Scientist: The target is the PqqA binding protein from Kluyvera intermedia: MKDNVIPAFRRGYRMQWEAAQDSHVVLYPEGMAKLNETAVAILELVDGKQDVAAIVATLDARFPDAGGVGDDVKEFLQSAIEQKWIQCREPE

The starting antibody Fv, numbered sequentially along its heavy chain (HC) and light chain (LC), is: VH: QVQLVQSGAEVKKPGASVKVSCKAFGYTFSRYSIHWVRQAPGQGLEWVGWISHALRKTRYAQKFQGRVTMTRDTSISTAYMELSRLRSDDTAVYYCARSRSLFTTALDSWGQGTMVTVSS VL: DIQMTQSPSSVSASVGDRVTIACQASQYVPIYLNWYQQRPGKAPQLLIYAAYNRASGVPSRFSGSGSGTDFTLTINSLQPEDFATYYCQQTYAYTTTFGGGTKLEIK

Backbone model:
């Protein structure tokens, strides 16, 4: 996964807080998926506007004791692409 | 080479406590989480809990809440699990294991296990 | 907690056979499902993570499939070293849980 790709939720998918589930969820056309706390930390930065480098920089600042989270963030984003939650576009 | 080395076997009486150590080699200890998993004789695997220095989180399975404490000392790359008020059904091999990723769990390196026997 | 049910609890097979082991979650766990191999007297070893991905050094005869609640580990062309106990693990929920295990024995 290149640092300059821009992740976004696929059409018809979004993340929101769901009071009945006491959790954040990804909503999709046929249902929803509960999210754990670490998934929320990454997916809340997926806005269709910022690239992977910007997401990583934000999370590096949030988790300074991790010593760089780039590879871990990319691994998670790749899993979210595989589940059809998100897609990436190239700039320009 | 990633390696986790655990402290030796322990024999305890009911009501006592045990503290198992897990020393890490071959990677940046403070970056990755340590999970604790136990296996009673002839039984399956049971998750006890998890500690992450990098994420500043510690979580325990509900069954152990109030009896288990997980700590670490990053200066010597060592994690600890302490289980109190031991019962005979706490007799098990206790494993430490490292997760391969900060944000997803996959236990890609395991210690050799520590047998804890609780008997009267 | 999410209950993980493995089937069968044991299976006998011969070297060269194809074996399929099932794991069912009591709740939706997307692709966050791992498989472990435990040889007698040894610690478990990671085989498959995120339902499909072989861990480093795992032979291609091991494959994972499934999503949601129903998952399968397939071992093609069994080798002598594959006779072990296999565990699934969901890592989707806050508390991770293991299946009860499937013991694979030589016939």
């Amino acid at each position: 996964m290149k640092d300059n790709v821009i992740p976004a939720f696929r059409r018809g998918y979004r993340m929101q807080w769901e009071a009945a589930q006491d959790s954040h969820v990804v909503l999709y056309p046929e249902g929803m998926a509960k999210l754990n706390e670490t998934a929320v930390a990454i997916l809340e930065l997926v806005d269709g506007k910022q690239d992977v480098a910007a997401i990583v920089a934000t999370l590096d600042a949030r988790f300074p004791d991790a010593g760089g989270v780039g590879d871990d963030v990319k691994e998670f984003l790749q899993s979210a692409i595989e589940q059809k939650w998100i897609q990436c576009r190239e700039p320009e | 080479q990633v390696q986790l080395v655990q402290s030796g076997a322990e024999v305890k009486k009911p009501g006592a406590s045990v503290k198992v150590s897990c020393k890490a080699f071959g990677y940046t200890f403070s970056r990755y989480s340590i999970h604790w998993v136990r296996q009673a004789p002839g039984q399956g695997l049971e998750w006890v809990g998890w500690i992450s220095h990098a994420l500043r989180k510690t979580r325990y399975a509900q069954k152990f809440q109030g009896r288990v404490t997980m700590t670490r000392d990053t200066s010597i790359s060592t994690a600890y699990m302490e289980l109190s008020r031991l019962r005979s059904d706490d007799t098990a091999v206790y494993y430490c294991a490292r997760s391969r990723s900060l944000f997803t769990t996959a236990l890609d390196s395991w210690g050799q296990g520590t047998m804890v026997t609780v008997s009267s | 907690d999410i209950q993980m049910t493995q089937s069968p609890s044991s299976v006998s097979a011969s070297v060269g056979d194809r074996v399929t082991i099932a794991c069912q979650a009591s709740q939706y766990v997307p692709i966050y499902l791992n498989w472990y191999q435990q040889r007698p007297g040894k610690a478990p070893q990671l085989l498959i993570y995120a339902a499909y991905n072989r861990a480093s050094g795992v032979p291609s005869r091991f494959s994972g499939s499934g999503s949601g609640t129903d998952f399968t580990l397939t071992i093609n062309s069994l080798q002598p070293e594959d006779f072990a106990t296999y565990y699934c693990q969901q890592t989707y929920a806050y508390t991770t849980t293991f299946g009860g295990g499937t013991k694979l024995e030589i016939k």

Colleague: All structures and outcomes here are computational predictions, and none is confirmed by experiment.

Scientist: What does LC tyrosine 92 to leucine, in CDR-L3, do?

Colleague: Predicted affinity is slightly higher, so the edit enters the parent sequence, the best design so far. Leucine gives up tyrosine's hydrogen bond to the backbone of target Lys34, but rests against Lys34 and Leu35 and keeps a backbone bond with Asn36. Nonpolar contact may serve better here than the hydroxyl.

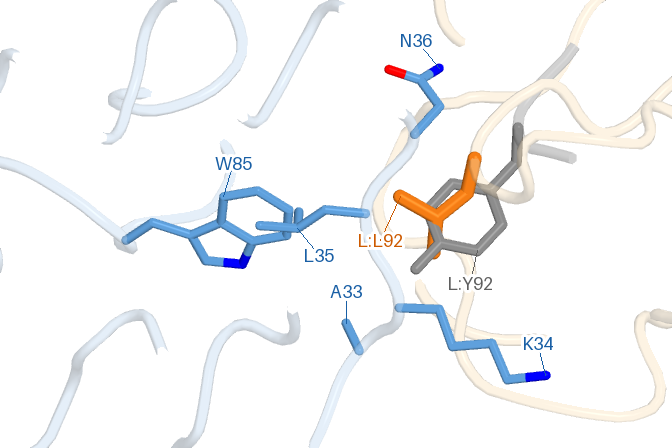
LC tyrosine 92 (gray) to leucine (orange), with target Lys34, Leu35, Asn36 and Trp85 in blue. Only one of the repeated predictions is pictured each time, with dashes for its possible hydrogen bonds; the text counts only contacts that most of the models share.

Scientist: And LC tyrosine 32 to phenylalanine, in CDR-L1?

Colleague: Computed binding is essentially unchanged, and tyrosine stays. Both rings touch target Trp85, and phenylalanine also reaches Phe76, while contacts elsewhere are both gained and lost.

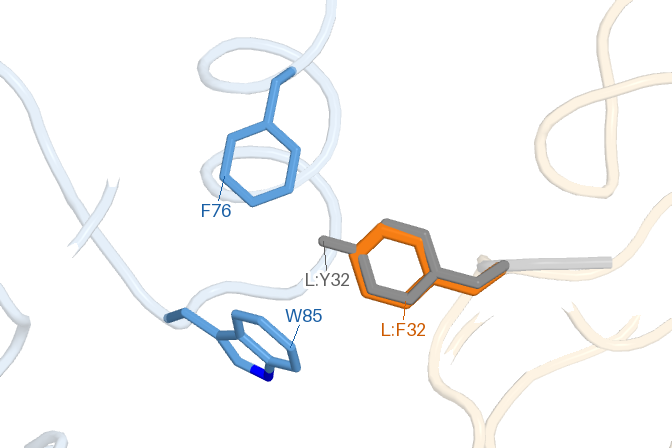
LC tyrosine 32 to phenylalanine, beside target Phe76 and Trp85.

Scientist: What about HC serine 101 to arginine, in CDR-H3, with LC proline 30 to glycine, in CDR-L1?

Colleague: Computed binding goes up sharply, and both edits are kept. Serine only grazes target Asp72 and Glu75, whereas the long, positive arginine forms salt bridges with both. Glycine surrenders most of proline's contact with target Ala33, Gln83 and Trp85, but LC Tyr28 gains a hydrogen bond to Trp85, and the LC Ile31 backbone gains one to Gln83. Charge pairing and a freer loop could both help; this trial cannot separate them.

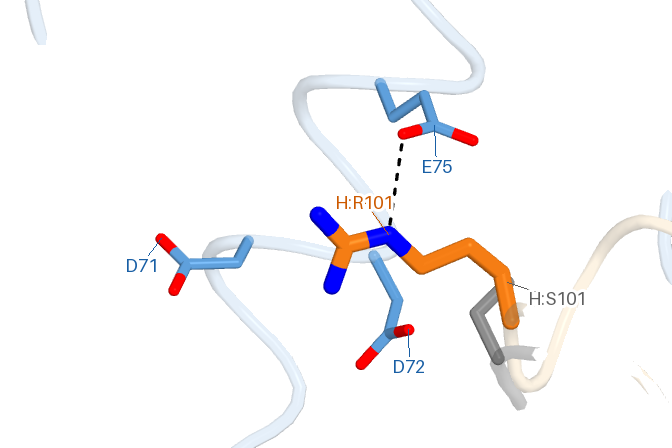
HC serine 101 to arginine, with target Asp71, Asp72 and Glu75.

Scientist: How does LC tyrosine 32 to methionine fare?

Colleague: Predicted affinity is much higher, and methionine joins the parent sequence. Going into this trial, tyrosine touches target Phe76, Gln83 and Trp85 and hydrogen-bonds to Ser79 and Gln83. Methionine keeps only Phe76, while HC Thr104 gains contact with Phe76 and a hydrogen bond to target Glu75. A flexible chain may fit better than a ring, but those Thr104 contacts also appear with phenylalanine, so they do not explain the large gain.

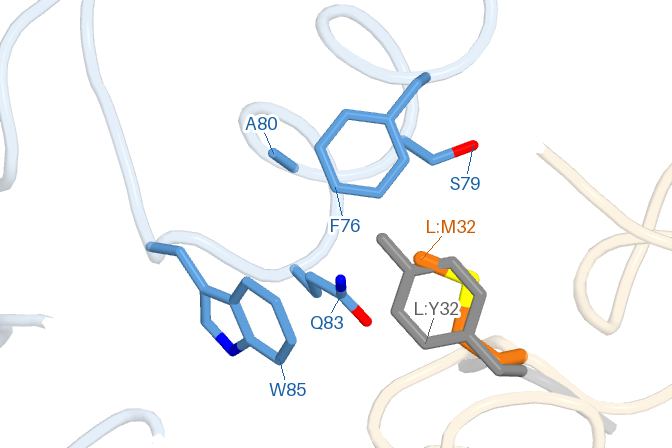
LC tyrosine 32 to methionine, near target Phe76, Ser79, Gln83 and Trp85.

Scientist: What happens with HC leucine 55 to phenylalanine, in CDR-H2, plus HC leucine 102 to tyrosine, in CDR-H3?

Colleague: By the model, the design is far less likely to bind, so both leucines stay. In the parent sequence, HC Leu55 meets target Phe63 and HC Leu102 lies against target Asp72. The variant cannot be placed reliably. Either ring might crowd the interface.

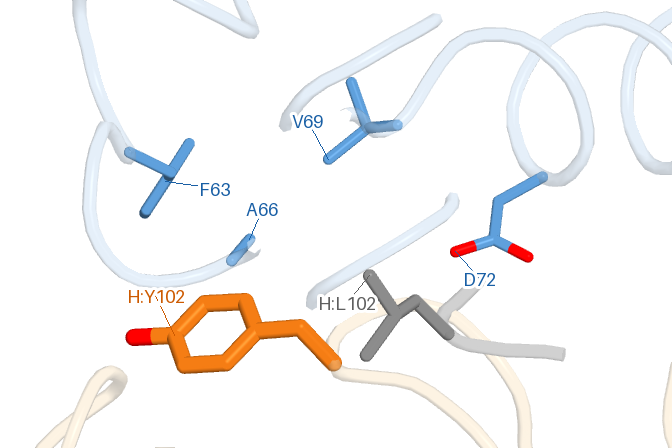
HC leucine 102 to tyrosine, with target Phe63, Ala66, Val69 and Asp72.

Scientist: And HC leucine 102 to isoleucine alone?

Colleague: Computed binding goes down, and the edit is dropped. Isoleucine preserves the contact and backbone hydrogen bond with target Asp72. Despite some new contacts elsewhere, HC Arg56 loses its salt bridge to target Asp65, and HC Thr104 lets go of Glu75 and Phe76. Branching nearer the backbone may shift how the loops sit.

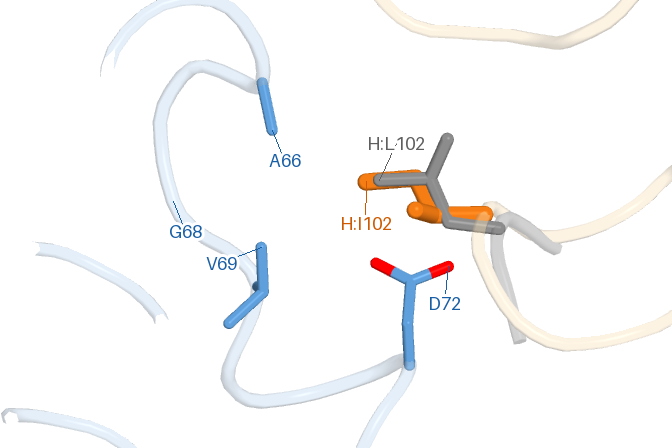
HC leucine 102 to isoleucine, near target Ala66, Gly68, Val69 and Asp72.

Scientist: What comes of HC alanine 54 to isoleucine, in CDR-H2?

Colleague: Predicted affinity is much lower, so alanine remains. Its methyl group sits against target Ala66, possibly with little room to spare. With isoleucine there is no dependable structure to check that idea against.

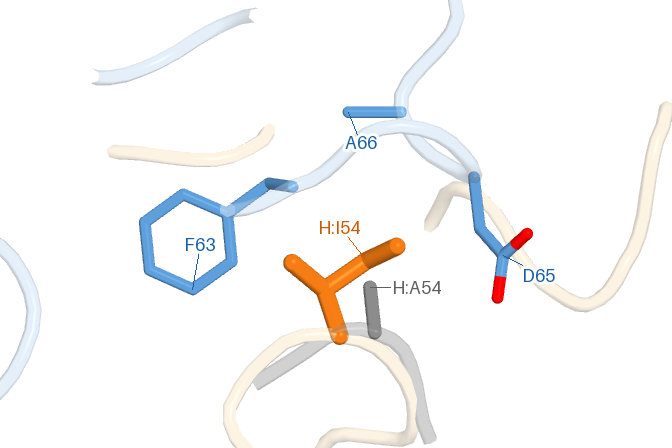
HC alanine 54 to isoleucine, with the old binder overlaid on the new pose, near target Phe63, Asp65 and Ala66.

Scientist: How about HC leucine 55 to isoleucine with HC threonine 104 to valine, in CDR-H3?

Colleague: The pair is less likely to bind, by the model, and neither edit is kept. Isoleucine still touches target Phe63. Valine lies against target Glu75 and Phe76, but cannot make threonine's hydrogen bond to Glu75. Either edit could contribute.

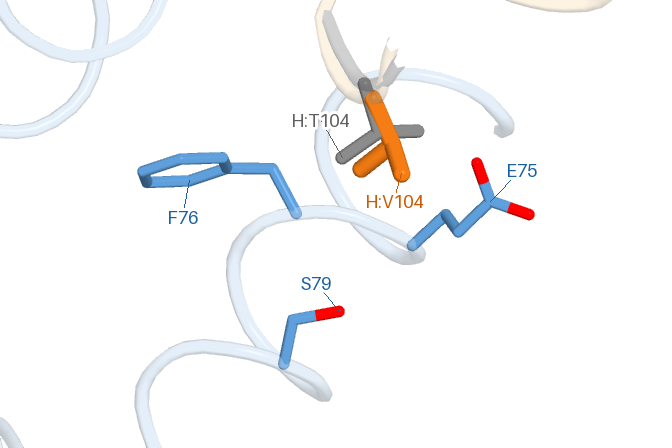
HC threonine 104 to valine, with target Glu75, Phe76 and Ser79.

Scientist: And HC threonine 104 to valine by itself?

Colleague: Predicted affinity is again lower than for the parent sequence, so threonine stays. Valine is similar in shape and still meets target Glu75 and Phe76, but has a methyl in place of the hydroxyl. That suggests the hydrogen bond to Glu75 matters.

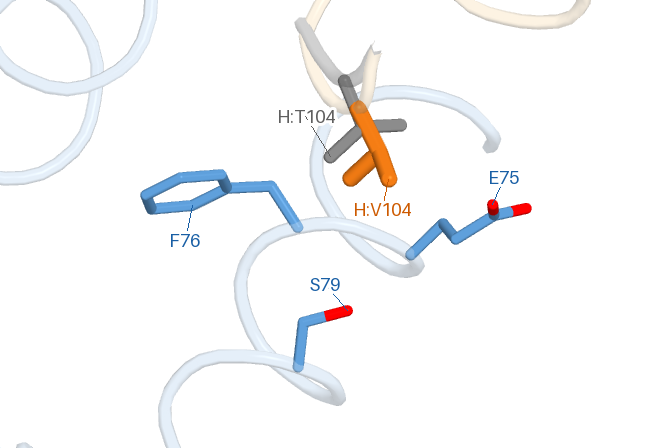
HC threonine 104 to valine, beside target Glu75, Phe76 and Ser79.

Scientist: What does HC arginine 31 to tyrosine, in CDR-H1, do?

Colleague: Computed binding goes down steeply, and arginine is retained. Arginine touches target Ala66 and hydrogen-bonds to its backbone. Tyrosine spreads across Asp65, Ala66 and Gly67 without that bond, while HC Trp50 loses contact with target Thr38. Removing a positive charge near this acidic stretch probably costs something too.

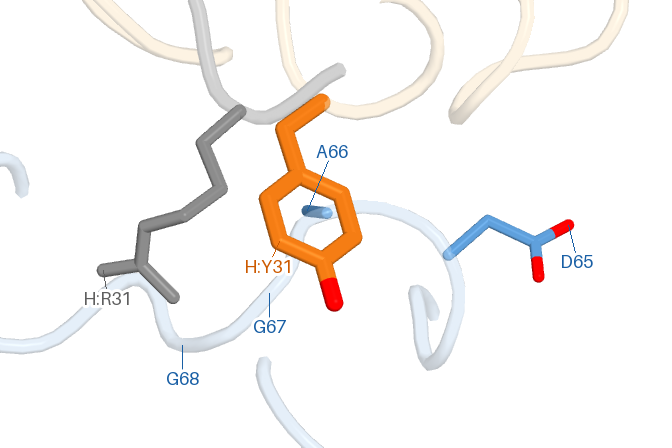
HC arginine 31 to tyrosine, with target Asp65, Ala66, Gly67 and Gly68.

Scientist: What about HC leucine 55 to aspartate with LC methionine 32 to threonine?

Colleague: The model makes this design much less likely to bind, and the parent sequence stands. Leucine and methionine cover target Phe63 and Phe76, respectively. Shorter, more polar replacements plausibly suit those rings poorly, but the variant's placement is uncertain and neither edit is isolated.

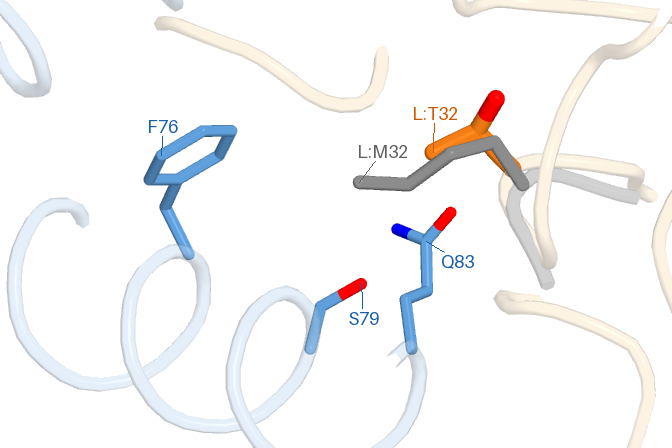
LC methionine 32 to threonine, near target Phe76, Ser79 and Gln83.

Scientist: And HC lysine 57 to arginine, in CDR-H2, with LC tyrosine 28 to asparagine, in CDR-L1?

Colleague: Predicted affinity is lower, so neither carries forward. Lysine forms a salt bridge with target Glu37, which arginine only brushes despite having the same charge. Asparagine still meets the target's own Tyr28, but loses Ala33 and Trp85, including the hydrogen bond to Trp85. Either loss could account for the drop.

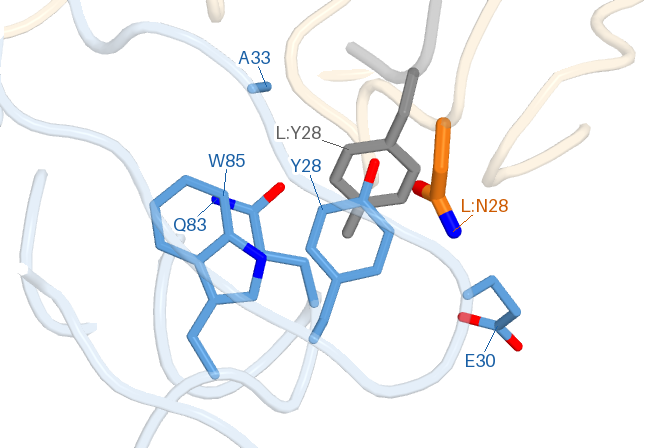
LC tyrosine 28 to asparagine, with target Tyr28, Ala33, Gln83 and Trp85.

Scientist: How does HC phenylalanine 103 to histidine, in CDR-H3, fare?

Colleague: Computed binding goes far down, and phenylalanine stays. Its ring nestles among target Thr38, Ile42, Phe63, Val69, Asp72 and Val73. Histidine yields no trustworthy complex, probably because a smaller, polar ring is a poor match for this largely hydrophobic pocket.

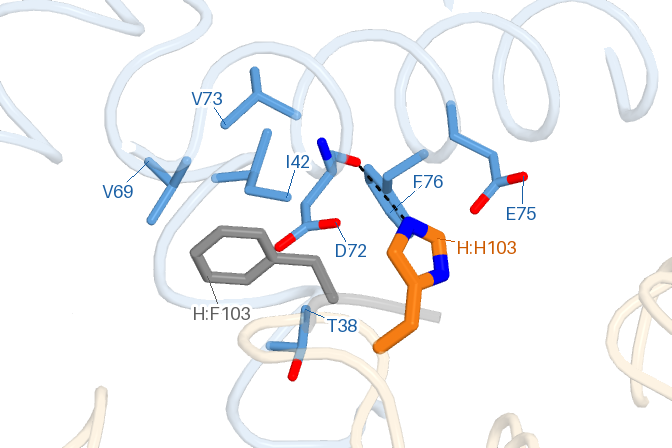
HC phenylalanine 103 to histidine, among target Thr38, Ile42, Val69, Asp72 and Val73.

Scientist: What happens with HC arginine 31 to tyrosine plus LC tyrosine 94 to asparagine, in CDR-L3?

Colleague: Predicted affinity is much lower, and both edits are dropped. LC Tyr94 hardly reaches target Asn36 and Glu37, whereas asparagine touches Asn36 and hydrogen-bonds to the Glu37 backbone. HC Tyr31 again lacks the bond to target Ala66. That edit causes a large fall alone, and the asparagine does not rescue it.

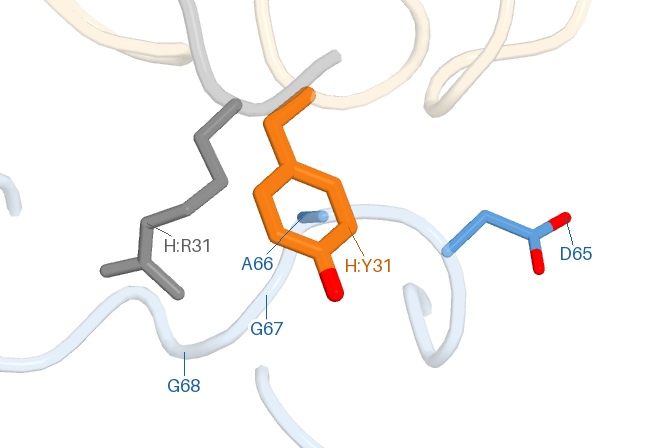
HC arginine 31 to tyrosine, beside target Asp65, Ala66, Gly67 and Gly68.

Scientist: Which design comes out best overall?

Colleague: The one combining HC serine 101 to arginine with LC proline 30 to glycine, tyrosine 32 to methionine and tyrosine 92 to leucine. Its predicted affinity is much higher than the starting design's, and its interface is modelled with confidence: VH: QVQLVQSGAEVKKPGASVKVSCKAFGYTFSRYSIHWVRQAPGQGLEWVGWISHALRKTRYAQKFQGRVTMTRDTSISTAYMELSRLRSDDTAVYYCARSRRLFTTALDSWGQGTMVTVSS VL: DIQMTQSPSSVSASVGDRVTIACQASQYVGIMLNWYQQRPGKAPQLLIYAAYNRASGVPSRFSGSGSGTDFTLTINSLQPEDFATYYCQQTLAYTTTFGGGTKLEIK

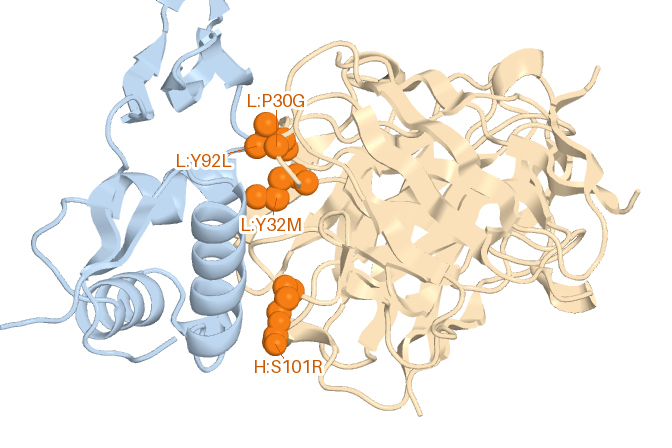
The whole final complex, with the target pale blue, the binder pale orange and side chains differing from the start as orange spheres.

Scientist: So what does this target want from a binder?

Colleague: The predictions favor a hydrophobic center bordered by positive charge. HC Phe103 fills the pocket, HC Leu55 covers target Phe63, and flexible, nonpolar LC Met32 meets target Phe76. Around them, HC Arg56 pairs with target Asp65, HC Lys57 and Arg59 with Glu37, and HC Arg100 and Arg101 with Glu75, though Arg101's benefit is seen only together with LC Gly30.

They also favor hydrogen-bonding arginine at HC 31 and threonine at HC 104, leucine at HC 102 and, slightly, leucine at LC 92. They argue against bulk at HC 54, a polar ring at HC 103, tyrosine at HC 31, isoleucine at HC 102 and removing the HC 104 hydroxyl. Short polar residues at HC 55, LC 28 and LC 32 also look unfavorable, but that evidence comes only from paired edits.